# Designing a minibinder against a strand of LptE

An arginine, the first of three in a row, stands out from a β-strand of LptE, the LPS-assembly lipoprotein of a Gammaproteobacteria bacterium. Our starting design, an 82-residue minibinder, lays its fifth strand alongside this target strand, with a neighbouring loop and its second helix adding contacts.

Target sequence: MSGVLRTGLLLAVSLCAACGFHLRGDVALPDWLERVQVESEARYGEVAEELRRALRAAGAAVVEHPEGAQAVIRIEGEQSRRRILSVGSDGRPSEYELIYSLSYSVQDPAGGPRARPRSVTERRAYTFDEAEVLGKSTERDQLWRELRRLAVTAVLTRLRYSAAPRGGR

Starting binder: MSVFEMVLEEVKRVLGDIVYAEDGYIYIDDKLKLKVKEEGGKLFVTIYDKNGLALFYIENSAVNRISLESTAEIAKELYEEQ

Computed backbone of the complex, before any changes:
Amino acid sequence: MSGVLRTGLLLAVSLCAACGFHLRGDVALPDWLERVQVESEARYGEVAEELRRALRAAGAAVVEHPEGAQAVIRIEGEQSRRRILSVGSDGRPSEYELIYSLSYSVQDPAGGPRARPRSVTERRAYTFDEAEVLGKSTERDQLWRELRRLAVTAVLTRLRYSAAPRGGR
Amino acid sequence: MSVFEMVLEEVKRVLGDIVYAEDGYIYIDDKLKLKVKEEGGKLFVTIYDKNGLALFYIENSAVNRISLESTAEIAKELYEEQ
């Protein structure tokens, strides 16, 4: 068999492997997160549901009760902040920072001492003129939804690299 | 205990005797003024500088230990910047 044919086959296999790797993604969760419960008070319902969707998309089974789970992810807090970044030439605020923080814990489904909360924070600067051009709170609502989505993604990233909640017990 | 009092106590815990309440506001020394509002189970805090500029608008989805601690830490950080 000619070396050209063998070289062509090897190159084709390499290209397929690269494409397949990217298409499959690399969002695998650790084995201890194959079955999880997301626990949340009703006031956190939107972010809790977004976290459930993201966990399912990453391959987890999201269960309703802790007895079926390997871990319980509890939403502990949600905070939105707006701060002034700059003041315009007219002395009025011209630039703001939106800051979204999500606090959560990863707990043993059998109960026990409450795990220490962890936080993720996402930020976006925006100018007052951007908000005024769109003329509505709708743009600000979209920015908050995007920050929440990014925070949920950040939680998943942290979960991928975290140890199981039992911590050597 | 009211939500105002919960915020006041947590800010006092972090910053001590320079924190006091007057006329429905929480003051930190002569540098910052906090407006606290609870509505629908949410905690809203606005932090003004001594000139009345609103430096931070804070919305917490719940009144709980984490929201109180986070709010007090933000107030402490702003105080140290003034």

All structures and changes in binding described here are computed, and none has been checked by experiment. Each trial modifies the running best, which at first is the starting design.

## Trial 1: Asn60 to Glu

Q: Assuming the Asn60 to Glu variant were built, would it beat the running best at binding the target?

A: Probably not; it is predicted to fall far short. Binder Asn60, on the pairing strand, rests against target Gln79 and hydrogen-bonds to it. With Glu, no reliable complex emerges. Losing the amide's hydrogen-bond donor, or adding negative charge near target Glu78, may be the cause. Asn60 stays.

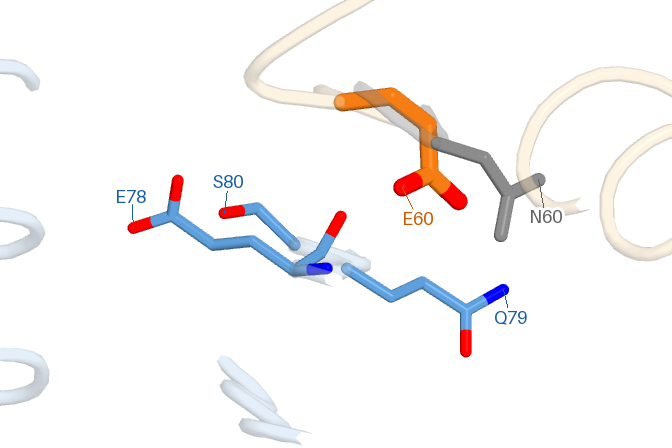
Binder Asn60 to Glu beside target Glu78, Gln79 and Ser80, with the old side chain gray, the new one orange and the target's residues blue. These views use one predicted model apiece and draw its polar contacts as dashes; the discussion ignores those that don't recur across predictions.

## Trial 2: Glu59 to Met

Q: Is Glu59 to Met a gain-of-affinity substitution?

A: Yes, predicted affinity improves. Either residue at this strand position makes a backbone hydrogen bond with target Ser80. Elsewhere, binder Glu81 gains a salt bridge with target Arg83, while binder Ser61 loses its packing against target Glu78. The unchanged local contact does not explain the gain. Met59 joins the running best.

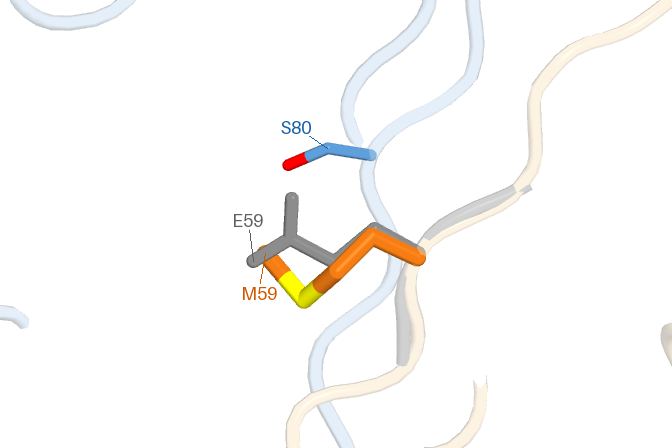
Binder Glu59 to Met, shown with target Ser80.

## Trial 3: Ala62 to Arg

Q: How is binding affected by Ala62 to Arg?

A: Very negatively, in the prediction. Binder Ala62 lies in the loop after the pairing strand, its methyl group against target Arg43 and Tyr44. The variant has no dependable placement, suggesting that a long, charged side chain is hard to accommodate in this version of the binder. Ala62 stays.

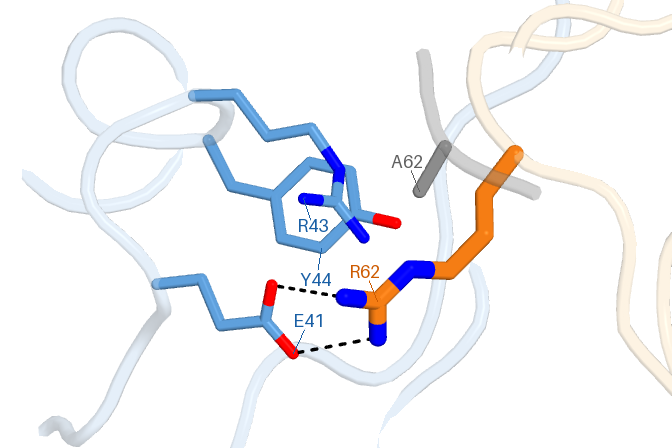
Binder Ala62 to Arg, with target Glu41, Arg43 and Tyr44.

## Trial 4: Asn64 to Gln

Q: Relative to the running best, is the Asn64 to Gln variant a tighter or a looser binder?

A: Much looser, as modelled. From the same loop, binder Asn64 hydrogen-bonds to target Tyr44 and the backbone of target Glu76. Gln keeps the amide, yet its complex is uncertain. The extra methylene may push that amide past its partners. Asn64 is kept.

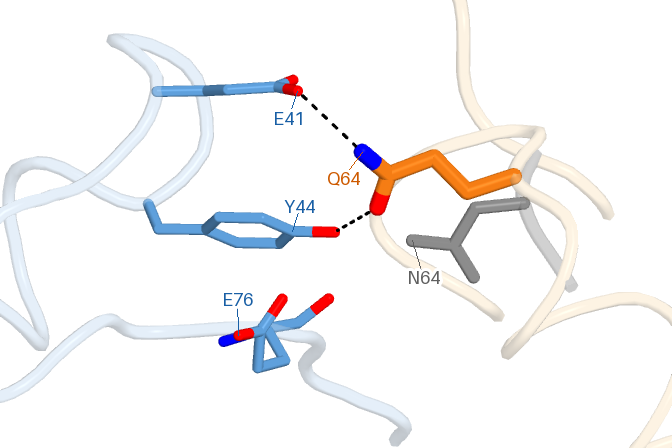
Binder Asn64 to Gln, with target Glu41, Tyr44 and Glu76.

## Trial 5: Ala62 to His

Q: Is Ala62 to His likely to strengthen binding?

A: No, it is expected to weaken it greatly. An imidazole ring replaces the methyl that touches target Arg43 and Tyr44, and the binder no longer docks convincingly. The loop, as it currently sits, may lack room for the ring. Ala62 remains.

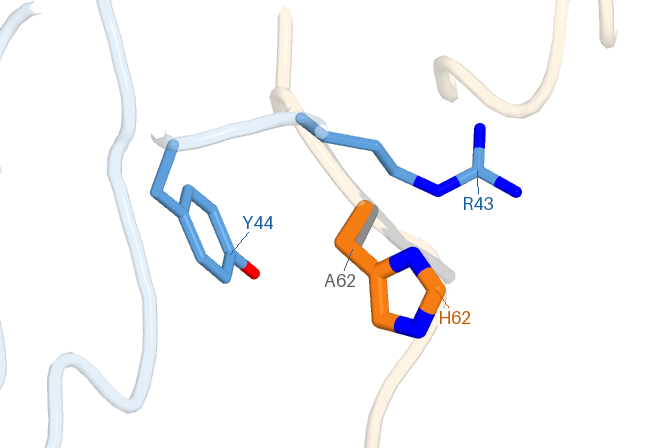
Binder Ala62 to His, beside target Arg43 and Tyr44.

## Trial 6: Ala54 to Leu

Q: What is the likely effect of Ala54 to Leu?

A: A large loss in predicted binding. Binder Ala54, in the loop before the pairing strand, only grazes target Ile84. Leu offers more hydrophobic surface but yields no trustworthy complex. So slight a contact explains little, though the added bulk might disturb the loop. Ala54 stays.

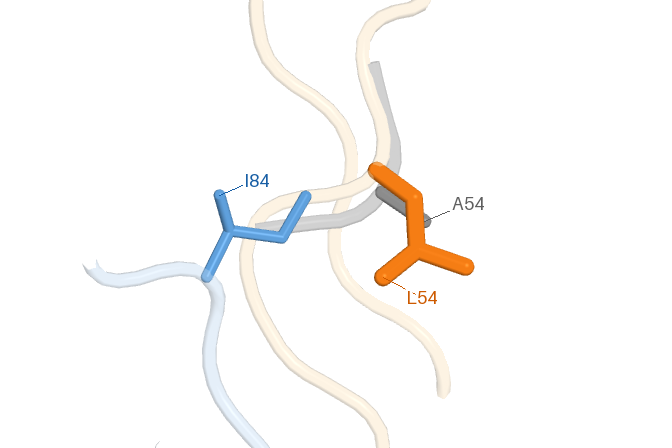
Binder Ala54 to Leu, next to target Ile84.

## Trial 7: Ile58 to His, Met59 to Glu, Ala62 to Tyr and Asn64 to His

Q: If built, would a variant with Ile58 to His, Met59 to Glu, Ala62 to Tyr and Asn64 to His beat the running best?

A: Probably not; its computed binding falls far short. In the running best, Ile58 lies against target Gln79 and Arg81, Met59 pairs with target Ser80, and Ala62 and Asn64 both meet target Tyr44. The variant cannot be placed reliably. It reverses an earlier gain, makes a hydrophobic contact polar and enlarges two loop residues, so the blame cannot be assigned. None is kept.

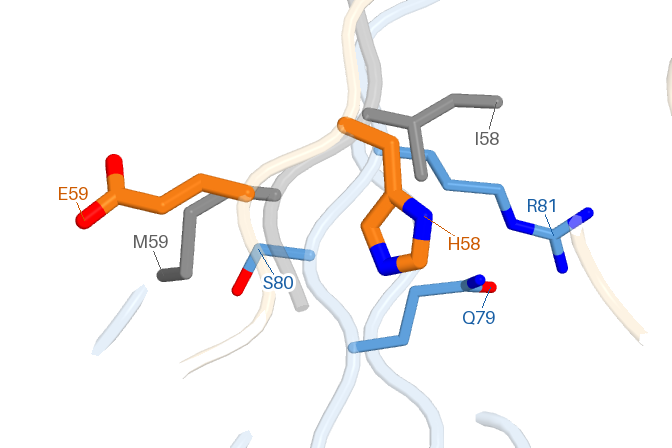
Binder Ile58 to His and Met59 to Glu, laid onto the earlier design's pose, with target Gln79, Ser80 and Arg81.

## Trial 8: Ala62 to Leu

Q: Does Ala62 to Leu bring a gain in affinity?

A: No, it reduces predicted affinity. Leu keeps alanine's contact with target Tyr44 but trades target Arg43 for Glu41. A hydrogen bond to target Arg43 also passes from the backbone of binder Gly41 to that of binder Gly40. The interface apparently shifts to admit the larger residue, at a cost. Ala62 is retained.

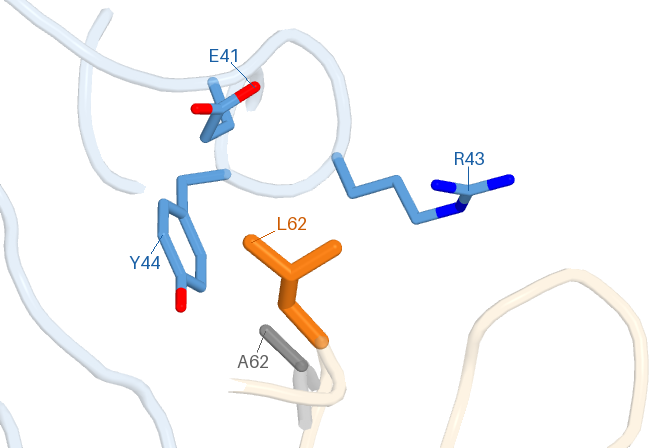
Binder Ala62 to Leu, with target Glu41, Arg43 and Tyr44.

## Trial 9: Leu55 to Phe

Q: How does Leu55 to Phe affect binding?

A: Negatively, by a wide computed margin. Binder Leu55 begins the pairing strand, bonding backbone to backbone with target Ile84. Phe could make the same bond in principle, yet gives no credible complex. Perhaps its rigid ring disturbs the seating of the strand. Leu55 stays.

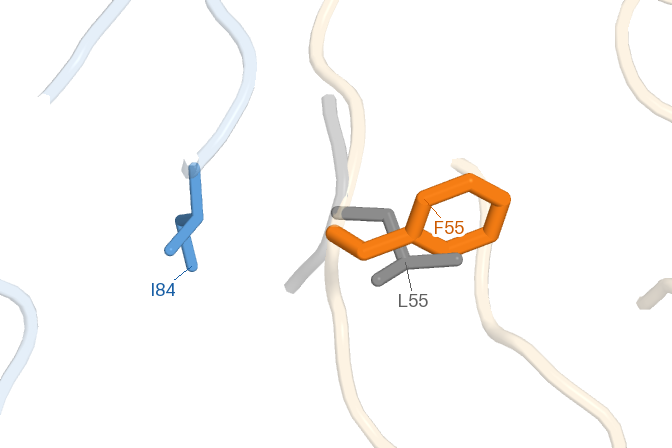
Binder Leu55 to Phe, beside target Ile84.

## Trial 10: Phe56 to Trp

Q: Compared with the running best, does the Phe56 to Trp variant bind more tightly or more loosely?

A: More tightly, by prediction. On the pairing strand, binder Phe56 leans on target Arg81 and Arg83. Trp keeps both and also reaches target Arg82 and Ile99. Its broad, electron-rich ring suits arginine, which may outweigh the loss of the salt bridge from binder Glu81 to target Arg83. Trp56 is carried forward.

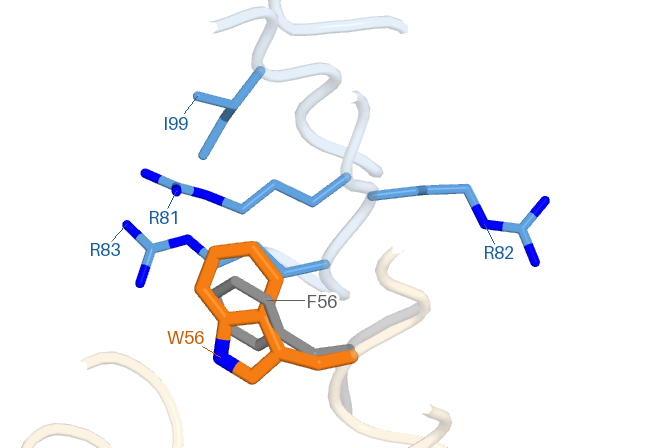
Binder Phe56 to Trp, with target Arg81, Arg82, Arg83 and Ile99.

## Trial 11: Trp56 to Asp, Asn60 to Phe, Ala62 to Arg and Leu78 to Tyr

Q: Are Trp56 to Asp, Asn60 to Phe, Ala62 to Arg and Leu78 to Tyr together likely to strengthen binding?

A: Yes, stronger binding is predicted. Binder Asp56 gives up the ring's wide coverage but forms a salt bridge with target Arg81 and still touches Arg83. Binder Phe60 rests on target Gln79 without asparagine's hydrogen bond. Binder Arg62 exchanges alanine's contacts for a salt bridge with target Glu41 and a hydrogen bond to the backbone of target Glu76. On the helix, binder Tyr78 hydrogen-bonds to target Arg83, where Leu had no lasting contact.

Among other shifts, binder Leu53 reaches target Pro93, while binder Ile58 leaves target Gln79 and binder Ser61 leaves target Tyr44. Complementary charges plausibly help, but no single substitution can take the credit. Arg62 fares badly alone in trial 3, so its effect seems to depend on its surroundings. All four enter the running best.

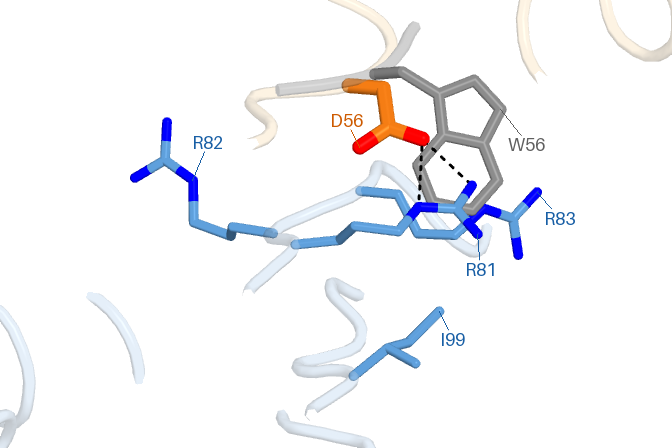
Binder Trp56 to Asp, with target Arg81, Arg82, Arg83 and Ile99.

## Trial 12: Asp56 to Gln

Q: What is Asp56 to Gln likely to do?

A: It is predicted to cause a large loss in binding. Neutral Gln cannot reproduce the salt bridge with target Arg81, and the binder's placement becomes uncertain. It also lacks the ring of Phe or Trp, suggesting that this position needs either negative charge or aromatic surface. Asp56 stays.

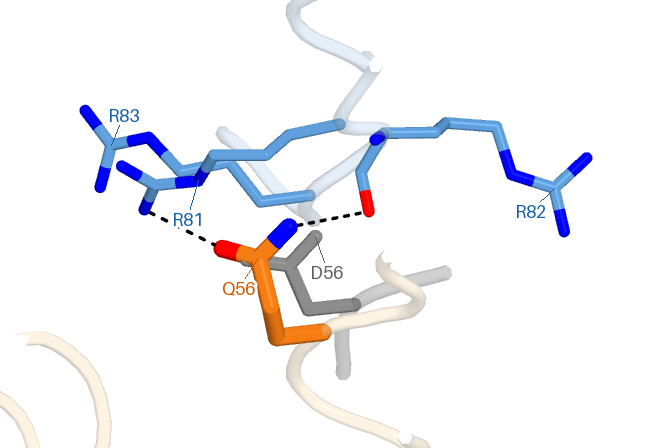
Binder Asp56 to Gln, beside target Arg81, Arg82 and Arg83.

## Trial 13: Leu53 to His, Phe60 to His, Ile66 to Met and Tyr78 to Phe

Q: Would a variant built with Leu53 to His, Phe60 to His, Ile66 to Met and Tyr78 to Phe outbind the running best?

A: Probably not; they are predicted to be about even. In the binder's loop, His53 loses leucine's contacts with target Ile84 and Pro93, while on the strand His60 still meets target Gln79. On the helix, Met66 adds target Ser103 to Glu76 and Pro117, and Phe78 lies against target Arg83 instead of hydrogen-bonding to it.

Binder Tyr57 and Ile58 gain packing, whereas binder Arg62 loses some against target Glu41 and binder Asn64 loses its bond to target Glu76. Gains and losses may cancel. The running best is unchanged.

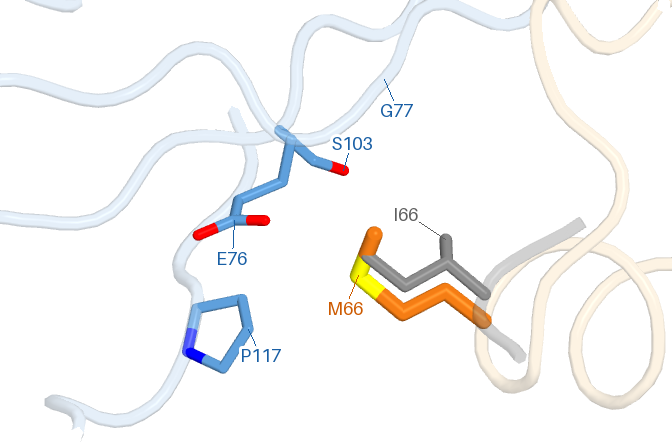
Binder Ile66 to Met, with target Glu76, Gly77, Ser103 and Pro117.

## Trial 14: Ile58 to Trp, Phe60 to Val, Ser70 to Asn and Tyr78 to Trp

Q: Do Ile58 to Trp, Phe60 to Val, Ser70 to Asn and Tyr78 to Trp add up to a gain in affinity?

A: No, modelled affinity drops sharply. Binder Trp58 touches target Gln79 as well as Arg81, and binder Val60 still reaches Gln79. On the helix, however, Asn70 and Trp78 only brush the target, losing the hydrogen bonds to its Gln79 and Arg83. Binder Arg62, Asn64 and Ile66 also shed contacts. These losses may outweigh new bonds to target Arg43, though no substitution is isolated. All four are dropped.

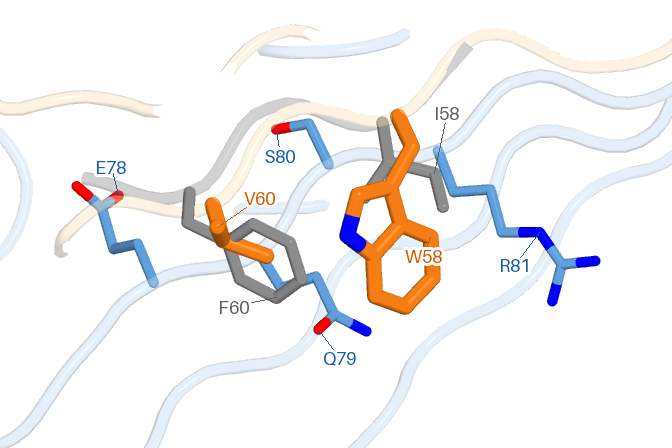
Binder Ile58 to Trp and Phe60 to Val, with target Glu78, Gln79, Ser80 and Arg81.

## Trial 15: Ser70 to Leu

Q: How does binding respond to Ser70 to Leu?

A: Negatively, according to the prediction. Binder Ser70 hydrogen-bonds from the helix to target Gln79, whereas Leu has no hydroxyl and finds no stable contact. Binder Ser61 gains contacts with target Arg43 and Tyr44, but binder Arg62, Asn64 and Ile66 suffer the same losses as in trial 14. A small polar residue here may help seat the helix. Ser70 stays.

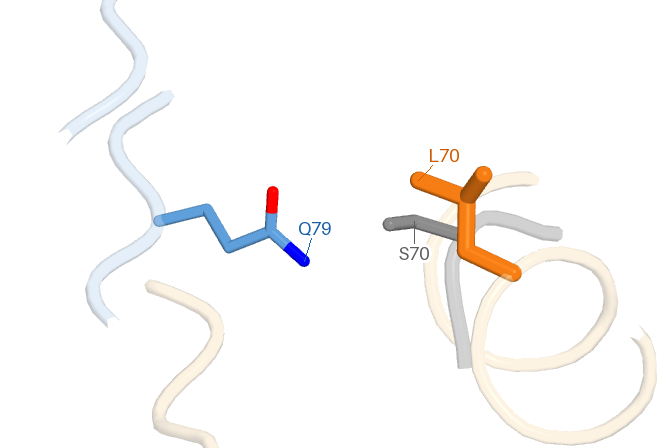
Binder Ser70 to Leu, near target Gln79.

## Trial 16: Leu53 to Met, Leu55 to Phe, Asp56 to Lys and Ile58 to Leu

Q: With Leu53 to Met, Leu55 to Phe, Asp56 to Lys and Ile58 to Leu, is the binder tighter or looser than the running best?

A: It is computed to be far looser. The original residues contact target Arg81, Arg83, Ile84 and Pro93, and their replacements give no convincing complex. Lys56 would face arginines with a like charge, and Phe55 is already unfavourable alone, so both are suspects. None is adopted.

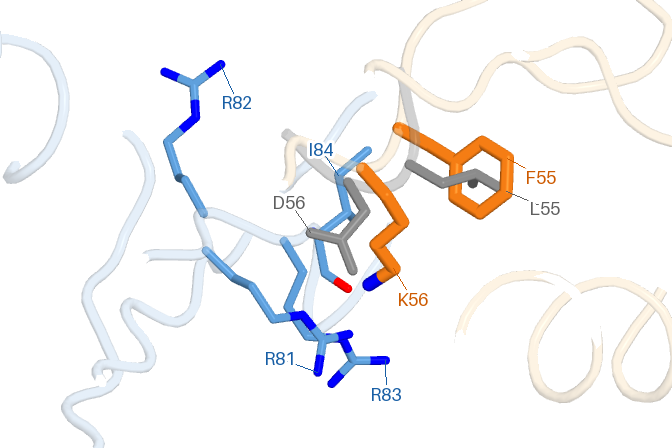
Binder Asp56 to Lys and Leu55 to Phe, laid onto the earlier design's pose, with target Arg81, Arg82, Arg83 and Ile84.

## The resulting design

The overall best comes from trial 11 and is predicted to bind far better than the start, with a confidently modelled interface. Its net changes are Phe56 to Asp, Glu59 to Met, Asn60 to Phe, Ala62 to Arg and Leu78 to Tyr.

Final binder: MSVFEMVLEEVKRVLGDIVYAEDGYIYIDDKLKLKVKEEGGKLFVTIYDKNGLALDYIMFSRVNRISLESTAEIAKEYYEEQ

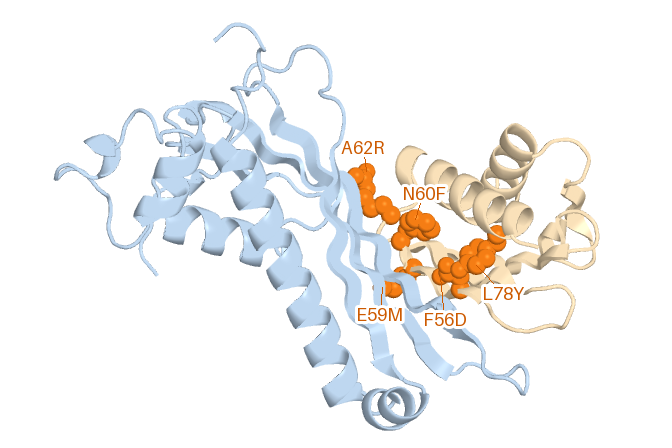
The final complex, with the target pale blue, the binder pale orange and side chains that differ from the start as orange spheres.

## What LptE wants from a binder

The predictions favour a paired strand, with the backbones of binder positions 55, 57, 59 and 61 bonded to target Ile84, Arg82, Ser80 and Glu78. Facing target Arg81 and Arg83, they favour Asp or an aromatic ring at binder position 56, and they prefer Met to Glu at 59. Binder Ser70 and Asn64 supply short polar side chains for target Gln79 and Glu76, while binder Leu53, Ile58, Ile66 and Ile74 provide hydrophobic packing. Binder Phe60, Arg62 and Tyr78 are favoured as a set with Asp56, although His60 and Phe78 appear in an equally rated variant.

On the binder, the predictions argue against Gln and probably Lys at 56, Glu at 60, and the larger residues tried at 54, 55, 64 and 70. They also disfavour enlarging Ala62 on its own: Arg there reaches target Glu41 only alongside other substitutions.